User: The target is an HNH endonuclease, possibly a single domain of it: MIGECPLCHRWLPLERHHIFGGSCRRKSEQYGLVIGLCHWCHNEPPHGAHHNAQTALALHQYGQRKWMEEQGGTIDDFRREFGRNYL

The starting design is a minibinder of 90 residues: SKEERFIEAFRGAGVGATALVLAQGIEGDSEKSAEILIKVMEAIAKKEGLEKEAKKIKEALLKKVEGKNLSYSETYHLMIEAIREVMPNQ

The predicted pose of the binder on its target:
Amino acid sequence: MIGECPLCHRWLPLERHHIFGGSCRRKSEQYGLVIGLCHWCHNEPPHGAHHNAQTALALHQYGQRKWMEEQGGTIDDFRREFGRNYL
Amino acid sequence: SKEERFIEAFRGAGVGATALVLAQGIEGDSEKSAEILIKVMEAIAKKEGLEKEAKKIKEALLKKVEGKNLSYSETYHLMIEAIREVMPNQ
Repeated sequence: MIGECPLCHRWLPLERHHIFGGSCRRKSEQYGLVIGLCHWCHNEPPHGAHHNAQTALALHQYGQRKWMEEQGGTIDDFRREFGRNYL
Repeated sequence: SKEERFIEAFRGAGVGATALVLAQGIEGDSEKSAEILIKVMEAIAKKEGLEKEAKKIKEALLKKVEGKNLSYSETYHLMIEAIREVMPNQ
């Protein structure tokens, strides 16, 4: 699917990025914590989410805030559900 | 073109700034959005020796956002428009 990348604002094919990966990938899907990113912002140095700790942390913080707002949950609720606090 | 090269540099350099906007939840803060984007544009212009153009681009953006309550995304696209207005095609 082609669209505007939310990080670089180029109009490009978007790849699904599960904001919380690994053991939390299914929870990311369950709660709709998936963001479309272009290839460069998803999986390419120097800025991609999988290659840049600042980008990854920012997306984790965004995802945590989104979850807490939508679920009406606290930081402790998020930590219980996702295993850590990113804020 | 010189315009297109500047815009592509802006998009690349702006990734970090955009990530911080998302992390801080300030997508709806019109004043902070303009401030952040102006700083990114000015940094690129300084590296390129285009400080006169940066002043004009800033003035154009500020005029476009005056009296409006815009999202970061809306302000981002107005910055692109401001760059295109000031930077001539080759």

Where do they meet?

Advisor: The site includes the target's P6 to R10 stretch of loop and strand, nearby E4 and H47, and a helical surface running from Q54 to R65. On the binder's first helix, E8 forms a salt bridge with target R10, and R11 hydrogen-bonds to the backbone of target H9. Binder V15, T18, L22 and A23 follow along that helix, reaching from target L7 across to A58, Y62 and R65. The binder's fourth helix sets Y76 against target C8 and H9, and H77 against target E4.

The structures and binding effects described here may be plausible, but all are computed rather than measured. Each trial mutates the best design so far, called the template, and is compared with it.

User: What does R11L do?

Advisor: It is predicted to diminish binding. Binder R11 lies against target R10 while hydrogen-bonding to the H9 backbone, a bond that leucine's side chain cannot make. That loss may be the cause, but the variant cannot be placed reliably on the target.

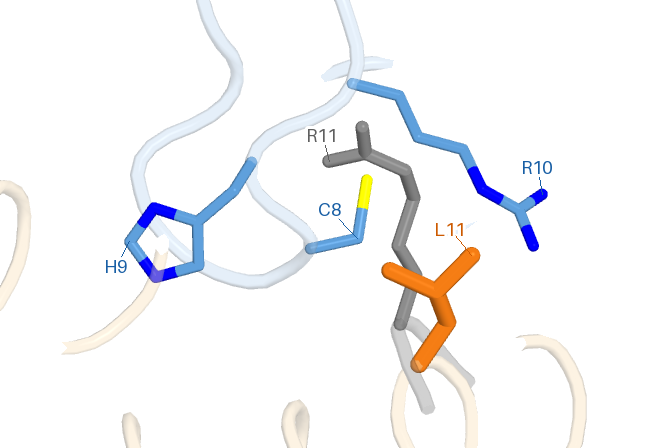
R11L is shown with target C8, H9 and R10, with the old side chain in gray, the new one in orange and target residues in blue. In every panel, a dashed line is a polar contact in that particular model; some don't hold up in repeat predictions, and the text doesn't count them.

User: And Y76S, on the fourth helix?

Advisor: Predicted affinity decreases sharply. The tyrosine rests on target H9 and hydrogen-bonds to the C8 backbone. Serine also has a hydroxyl but is probably too short to do the same job, and no dependable binding arrangement emerges.

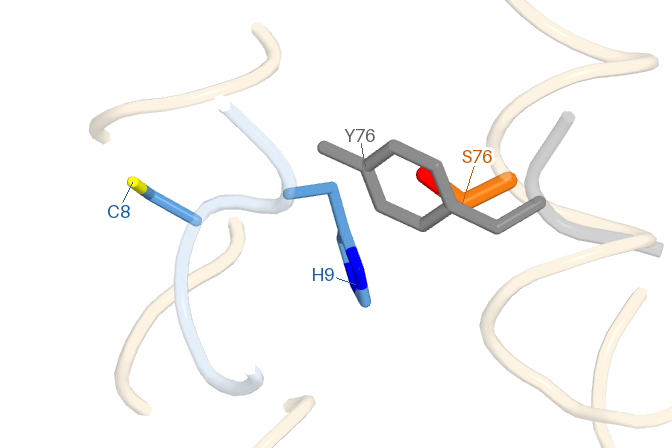
Y76S is shown with target C8 and H9.

User: What about L22V, on the first helix?

Advisor: The predicted effect is negative. Leucine makes a hydrophobic contact with target Y62, which the shorter valine may struggle to reach. The variant's position is too uncertain to confirm this.

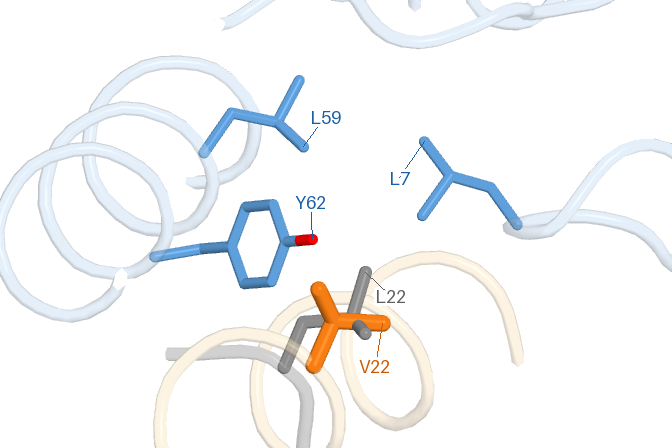
L22V is shown with target L7, L59 and Y62.

User: How does Y76K fare?

Advisor: It comes out far behind in the prediction, with no trustworthy model of the complex. Lysine offers length, but a flexible, charged chain is presumably a poor substitute for a flat ring against target H9.

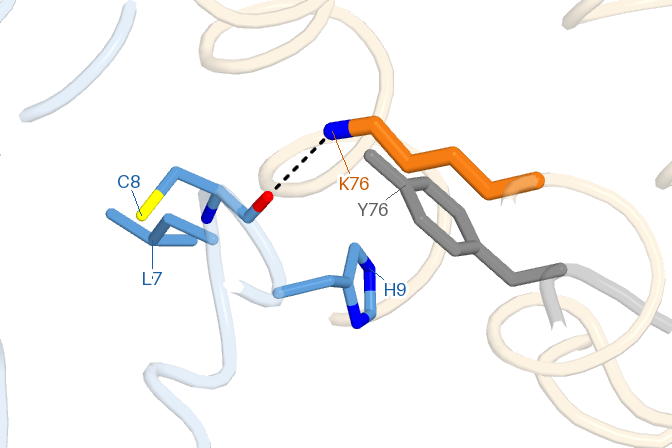
Y76K is shown with target L7, C8 and H9.

User: What happens with T18S, on the first helix?

Advisor: It is predicted to boost binding and joins the template. Threonine simply rests against target L7. Serine keeps that contact and hydrogen-bonds to the L7 backbone and to H9, while binder Y72 also settles against H9. Removing threonine's methyl group may let the hydroxyl turn toward these partners.

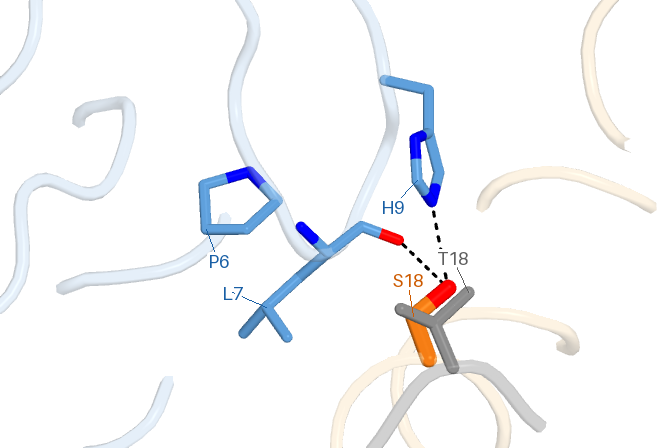
T18S is shown with target P6, L7 and H9.

User: And A23E, further along that helix?

Advisor: Predicted affinity is about unchanged, so the template keeps alanine. A23 touches target A58 and hydrogen-bonds through its backbone to R65. Glutamate instead lies along target Q61, Y62 and R65, forming a salt bridge with the arginine. The new contacts may only repay the lost ones and the cost of taking a charge partly out of water.

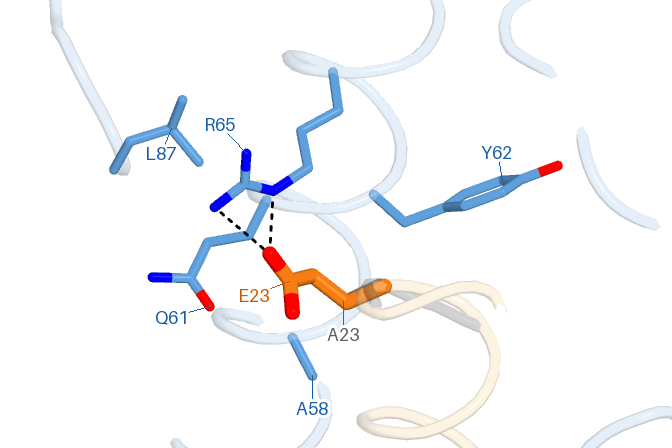
A23E is shown with target A58, Q61, Y62 and R65.

User: What does Y76R do?

Advisor: It is predicted to be harmful. Arginine can stack and donate hydrogen bonds, yet it apparently cannot reproduce tyrosine's fit against target C8 and H9. Its own contacts are unknown because the modelled placement is unreliable.

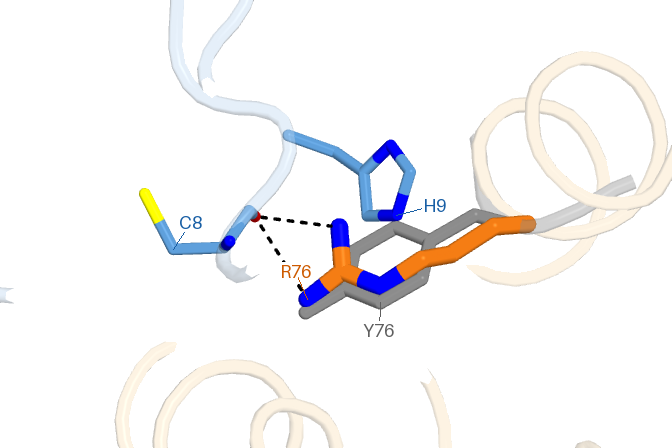
Y76R is shown with target C8 and H9.

User: What about N69E, in a binder loop?

Advisor: The predicted effect is positive, and the template now carries T18S/N69E. Neither residue has a lasting contact with the target, so the interface does not explain the gain. An effect on the loop or on overall charge is conceivable.

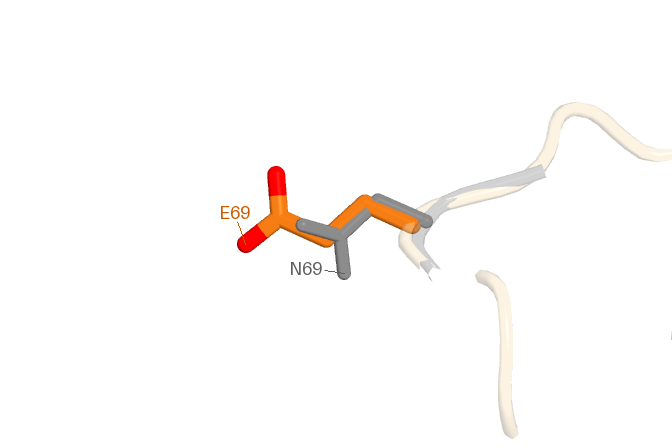
N69E is shown with no target residue near enough to draw.

User: How does L20V, on the first helix, compare?

Advisor: It comes out behind in the prediction. Both side chains only graze target A58, but other contacts shift: binder V15 leaves target W40, and binder A23 trades target A58 for Y62. Valine, which branches close to the backbone and suits helices less well, may alter how this helix sits.

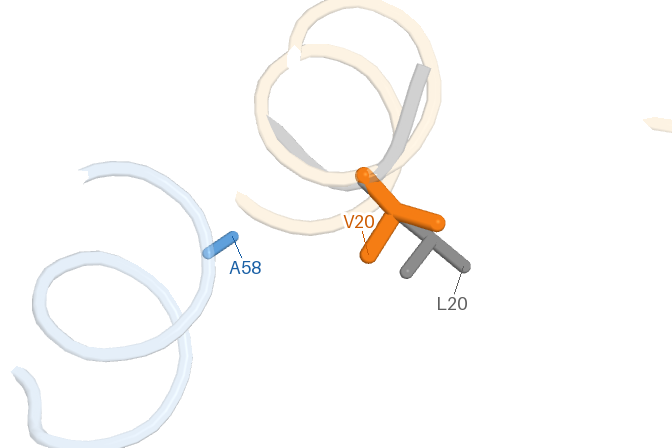
L20V is shown with target A58.

User: And G16N, on the same helix?

Advisor: Predicted affinity increases greatly, making G16N/T18S/N69E the template. Glycine hardly reaches target T55, whereas asparagine hydrogen-bonds to the backbone of target Q54. Binder V15, A19 and L20 also gain contacts with target C41, T55 and A58, respectively. The new bond plausibly seats a whole stretch of helix, and replacing flexible glycine may steady it too.

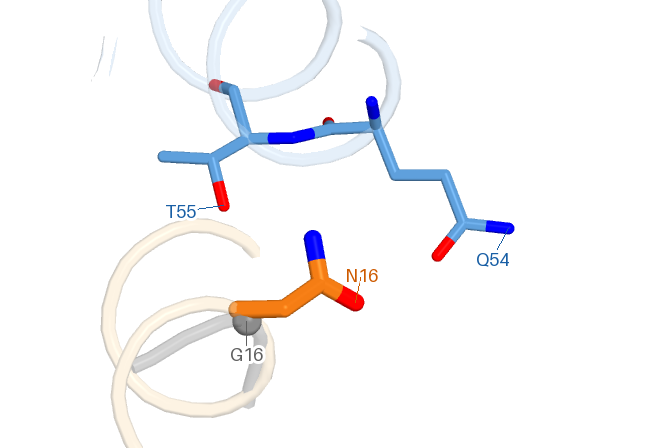
G16N is shown with target Q54 and T55.

User: What happens with R11K?

Advisor: It is predicted to diminish binding severely. In this template, R11 hydrogen-bonds to the backbone of target C8 and lies against R10 despite their like charges. Lysine keeps the R10 contact but loses the bond. Binder N16 also loses its bond to target Q54, and A19 and L20 lose their contacts with the target helix. Arginine's broad, hydrogen-donating tip seems to matter more than positive charge alone.

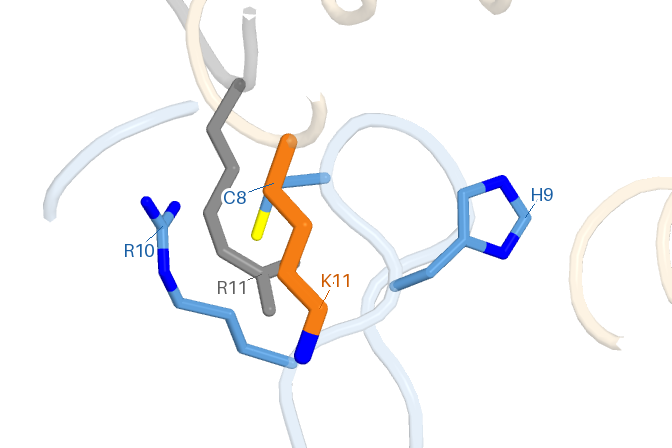
R11K is shown with target C8, H9 and R10.

User: What about Y72T, on the fourth helix?

Advisor: The predicted effect is strongly negative. Tyrosine leans on target H9, which threonine only brushes. Binder R11 loses its bond to the target C8 backbone, and binder A19 and L20 come away from target T55 and A58. The ring may therefore help orient the whole binder.

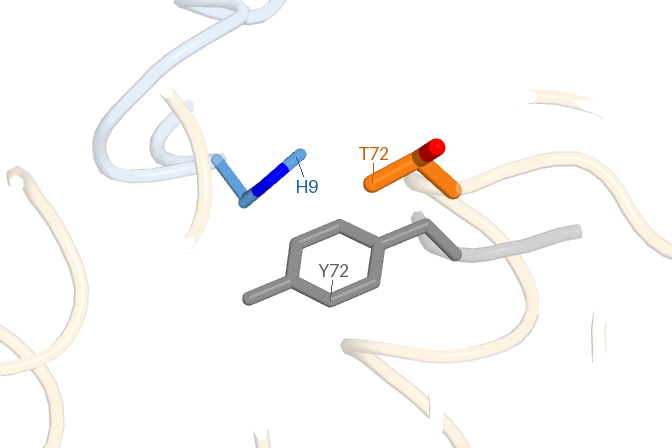
Y72T is shown with target H9.

User: How does L22D fare?

Advisor: Predicted affinity decreases steeply. Leucine's contact with target Y62 suits a nonpolar side chain, and burying a short, charged aspartate there is probably costly. The prediction settles on no reliable placement for the variant.

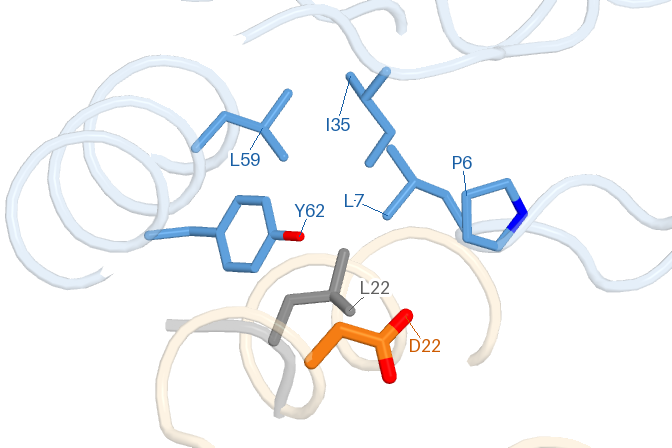
L22D is laid onto the earlier design's pose, with target P6, L7, I35, L59 and Y62.

User: What does Y76S do on the current template?

Advisor: It is predicted to be harmful here as well, though less so than on the starting design. Serine still touches target H9, and binder N16 gains a contact with target Q54, but tyrosine's hydrogen bond and packing with target C8 are gone. The interactions acquired since the start may cushion that loss.

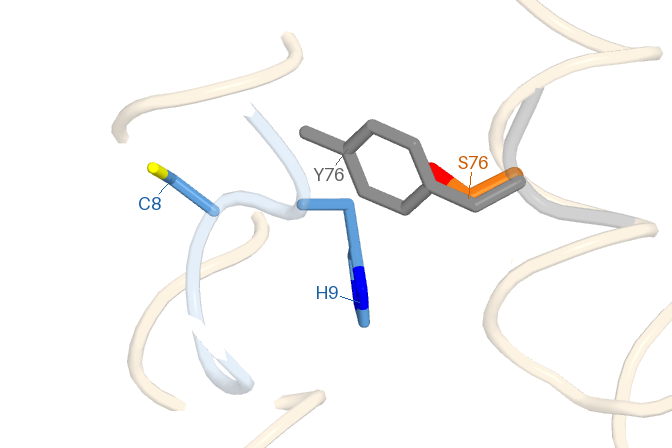
Y76S is shown with target C8 and H9.

User: And A23L?

Advisor: It comes out far behind in the prediction. Leucine exchanges alanine's contact with target A58 and backbone bond to R65 for contacts with Q61, Y62 and R65. Binder L22 picks up target P6, but binder V15 and A19 lose target C41 and T55. Size alone is an incomplete explanation, since glutamate is tolerated on an earlier template. Perhaps bulk shifts the helix, and leucine has no salt bridge to compensate.

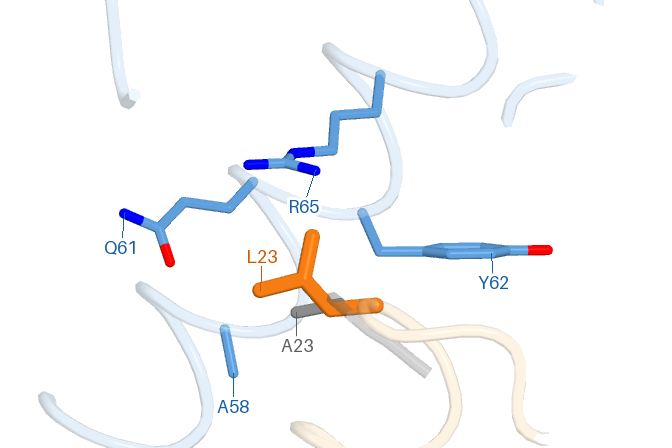
A23L is shown with target A58, Q61, Y62 and R65.

User: What about S18V?

Advisor: It is predicted to diminish binding greatly, leaving the bound arrangement uncertain. Valine has no hydroxyl to replace serine's bonds to target H9 and the L7 backbone. It also branches like threonine, so both comparisons suggest that this spot suits a small, unbranched, polar residue.

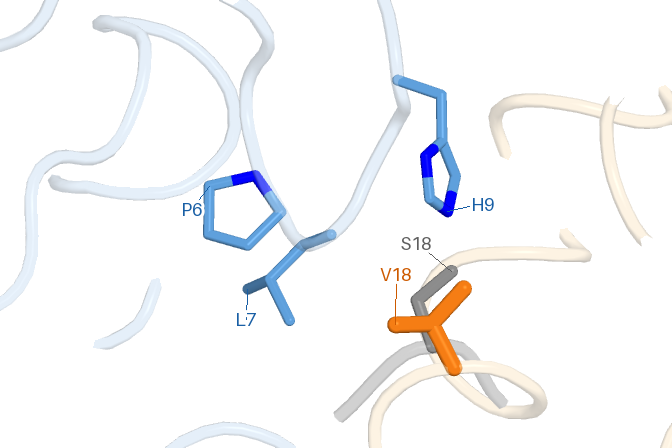
S18V is shown with target P6, L7 and H9.

User: What happens with L22Q?

Advisor: The predicted effect is negative and large. Glutamine still meets target Y62, but the interface rearranges. Binder N16 swaps its bond to the Q54 backbone for other hydrogen bonds to target Q54 and T55, binder A23 moves from target A58 to Y62, and binder V15 loses target C41. As with aspartate, a polar group seems ill suited to this largely hydrophobic patch.

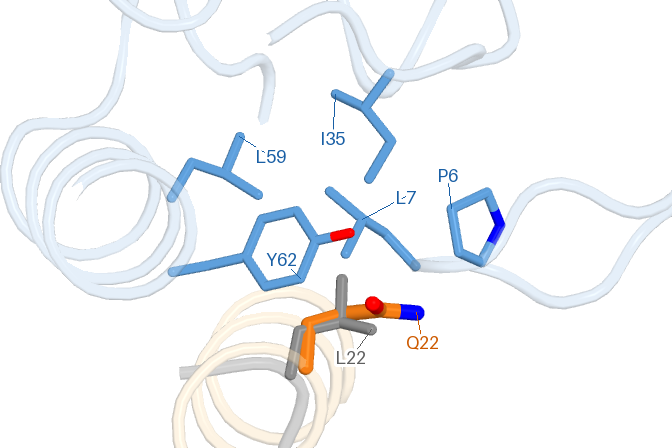
L22Q is shown with target P6, L7, I35, L59 and Y62.

User: How does N16E compare?

Advisor: Predicted affinity decreases. Glutamate rests against target Q54 without asparagine's bond to its backbone. A likely reason is that an amide can donate a hydrogen bond to a backbone carbonyl, while a charged carboxylate cannot.

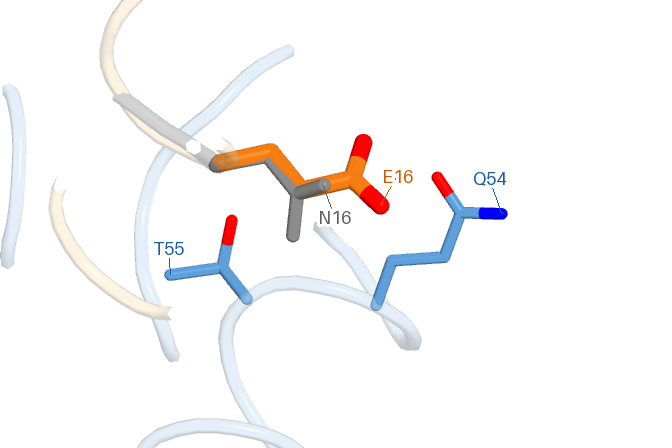
N16E is shown with target Q54 and T55.

User: Which design is best overall?

Advisor: The template carrying G16N/T18S/N69E comes out far ahead of the starting design in the prediction, and its interface is modelled with confidence.

Its sequence is: SKEERFIEAFRGAGVNASALVLAQGIEGDSEKSAEILIKVMEAIAKKEGLEKEAKKIKEALLKKVEGKELSYSETYHLMIEAIREVMPNQ

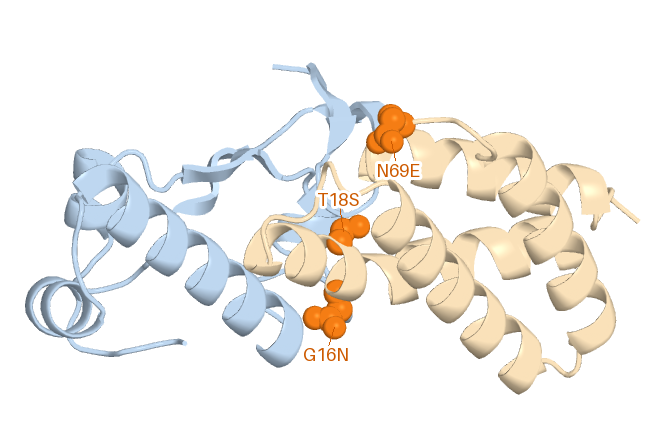
The whole final complex is shown with the target in pale blue, the binder in pale orange and the side chains of G16N/T18S/N69E as orange spheres.

User: What does this target want from a binder?

Advisor: The predictions favor a helix whose side chains hydrogen-bond to the target's backbone: binder R11 to target C8, S18 to L7, and N16 to Q54. Reach and shape appear to matter, since even close relatives, lysine at 11 and threonine at 18, fall behind. Binder V15, A19, L20 and A23 supply nonpolar contacts along the same helix, and position 22 favors leucine's hydrophobic reach toward target Y62.

On the binder's fourth helix, the predictions favor tyrosines at 72 and 76 against target H9, with Y76 also bonding to the C8 backbone. Binder S73 and H77 bond to target E4, and the backbone of binder G12 to target H47, though no trial tests these. Glutamate is favored at binder position 69 without a steady target contact.

In the binder, the predictions argue against leucine or lysine at 11, glycine or glutamate at 16, branched residues at 18, valine at 20, shorter or polar residues at 22, and giving up either tyrosine ring. At 23 they favor keeping alanine, with glutamate tolerated on the template where it is tried and leucine best avoided.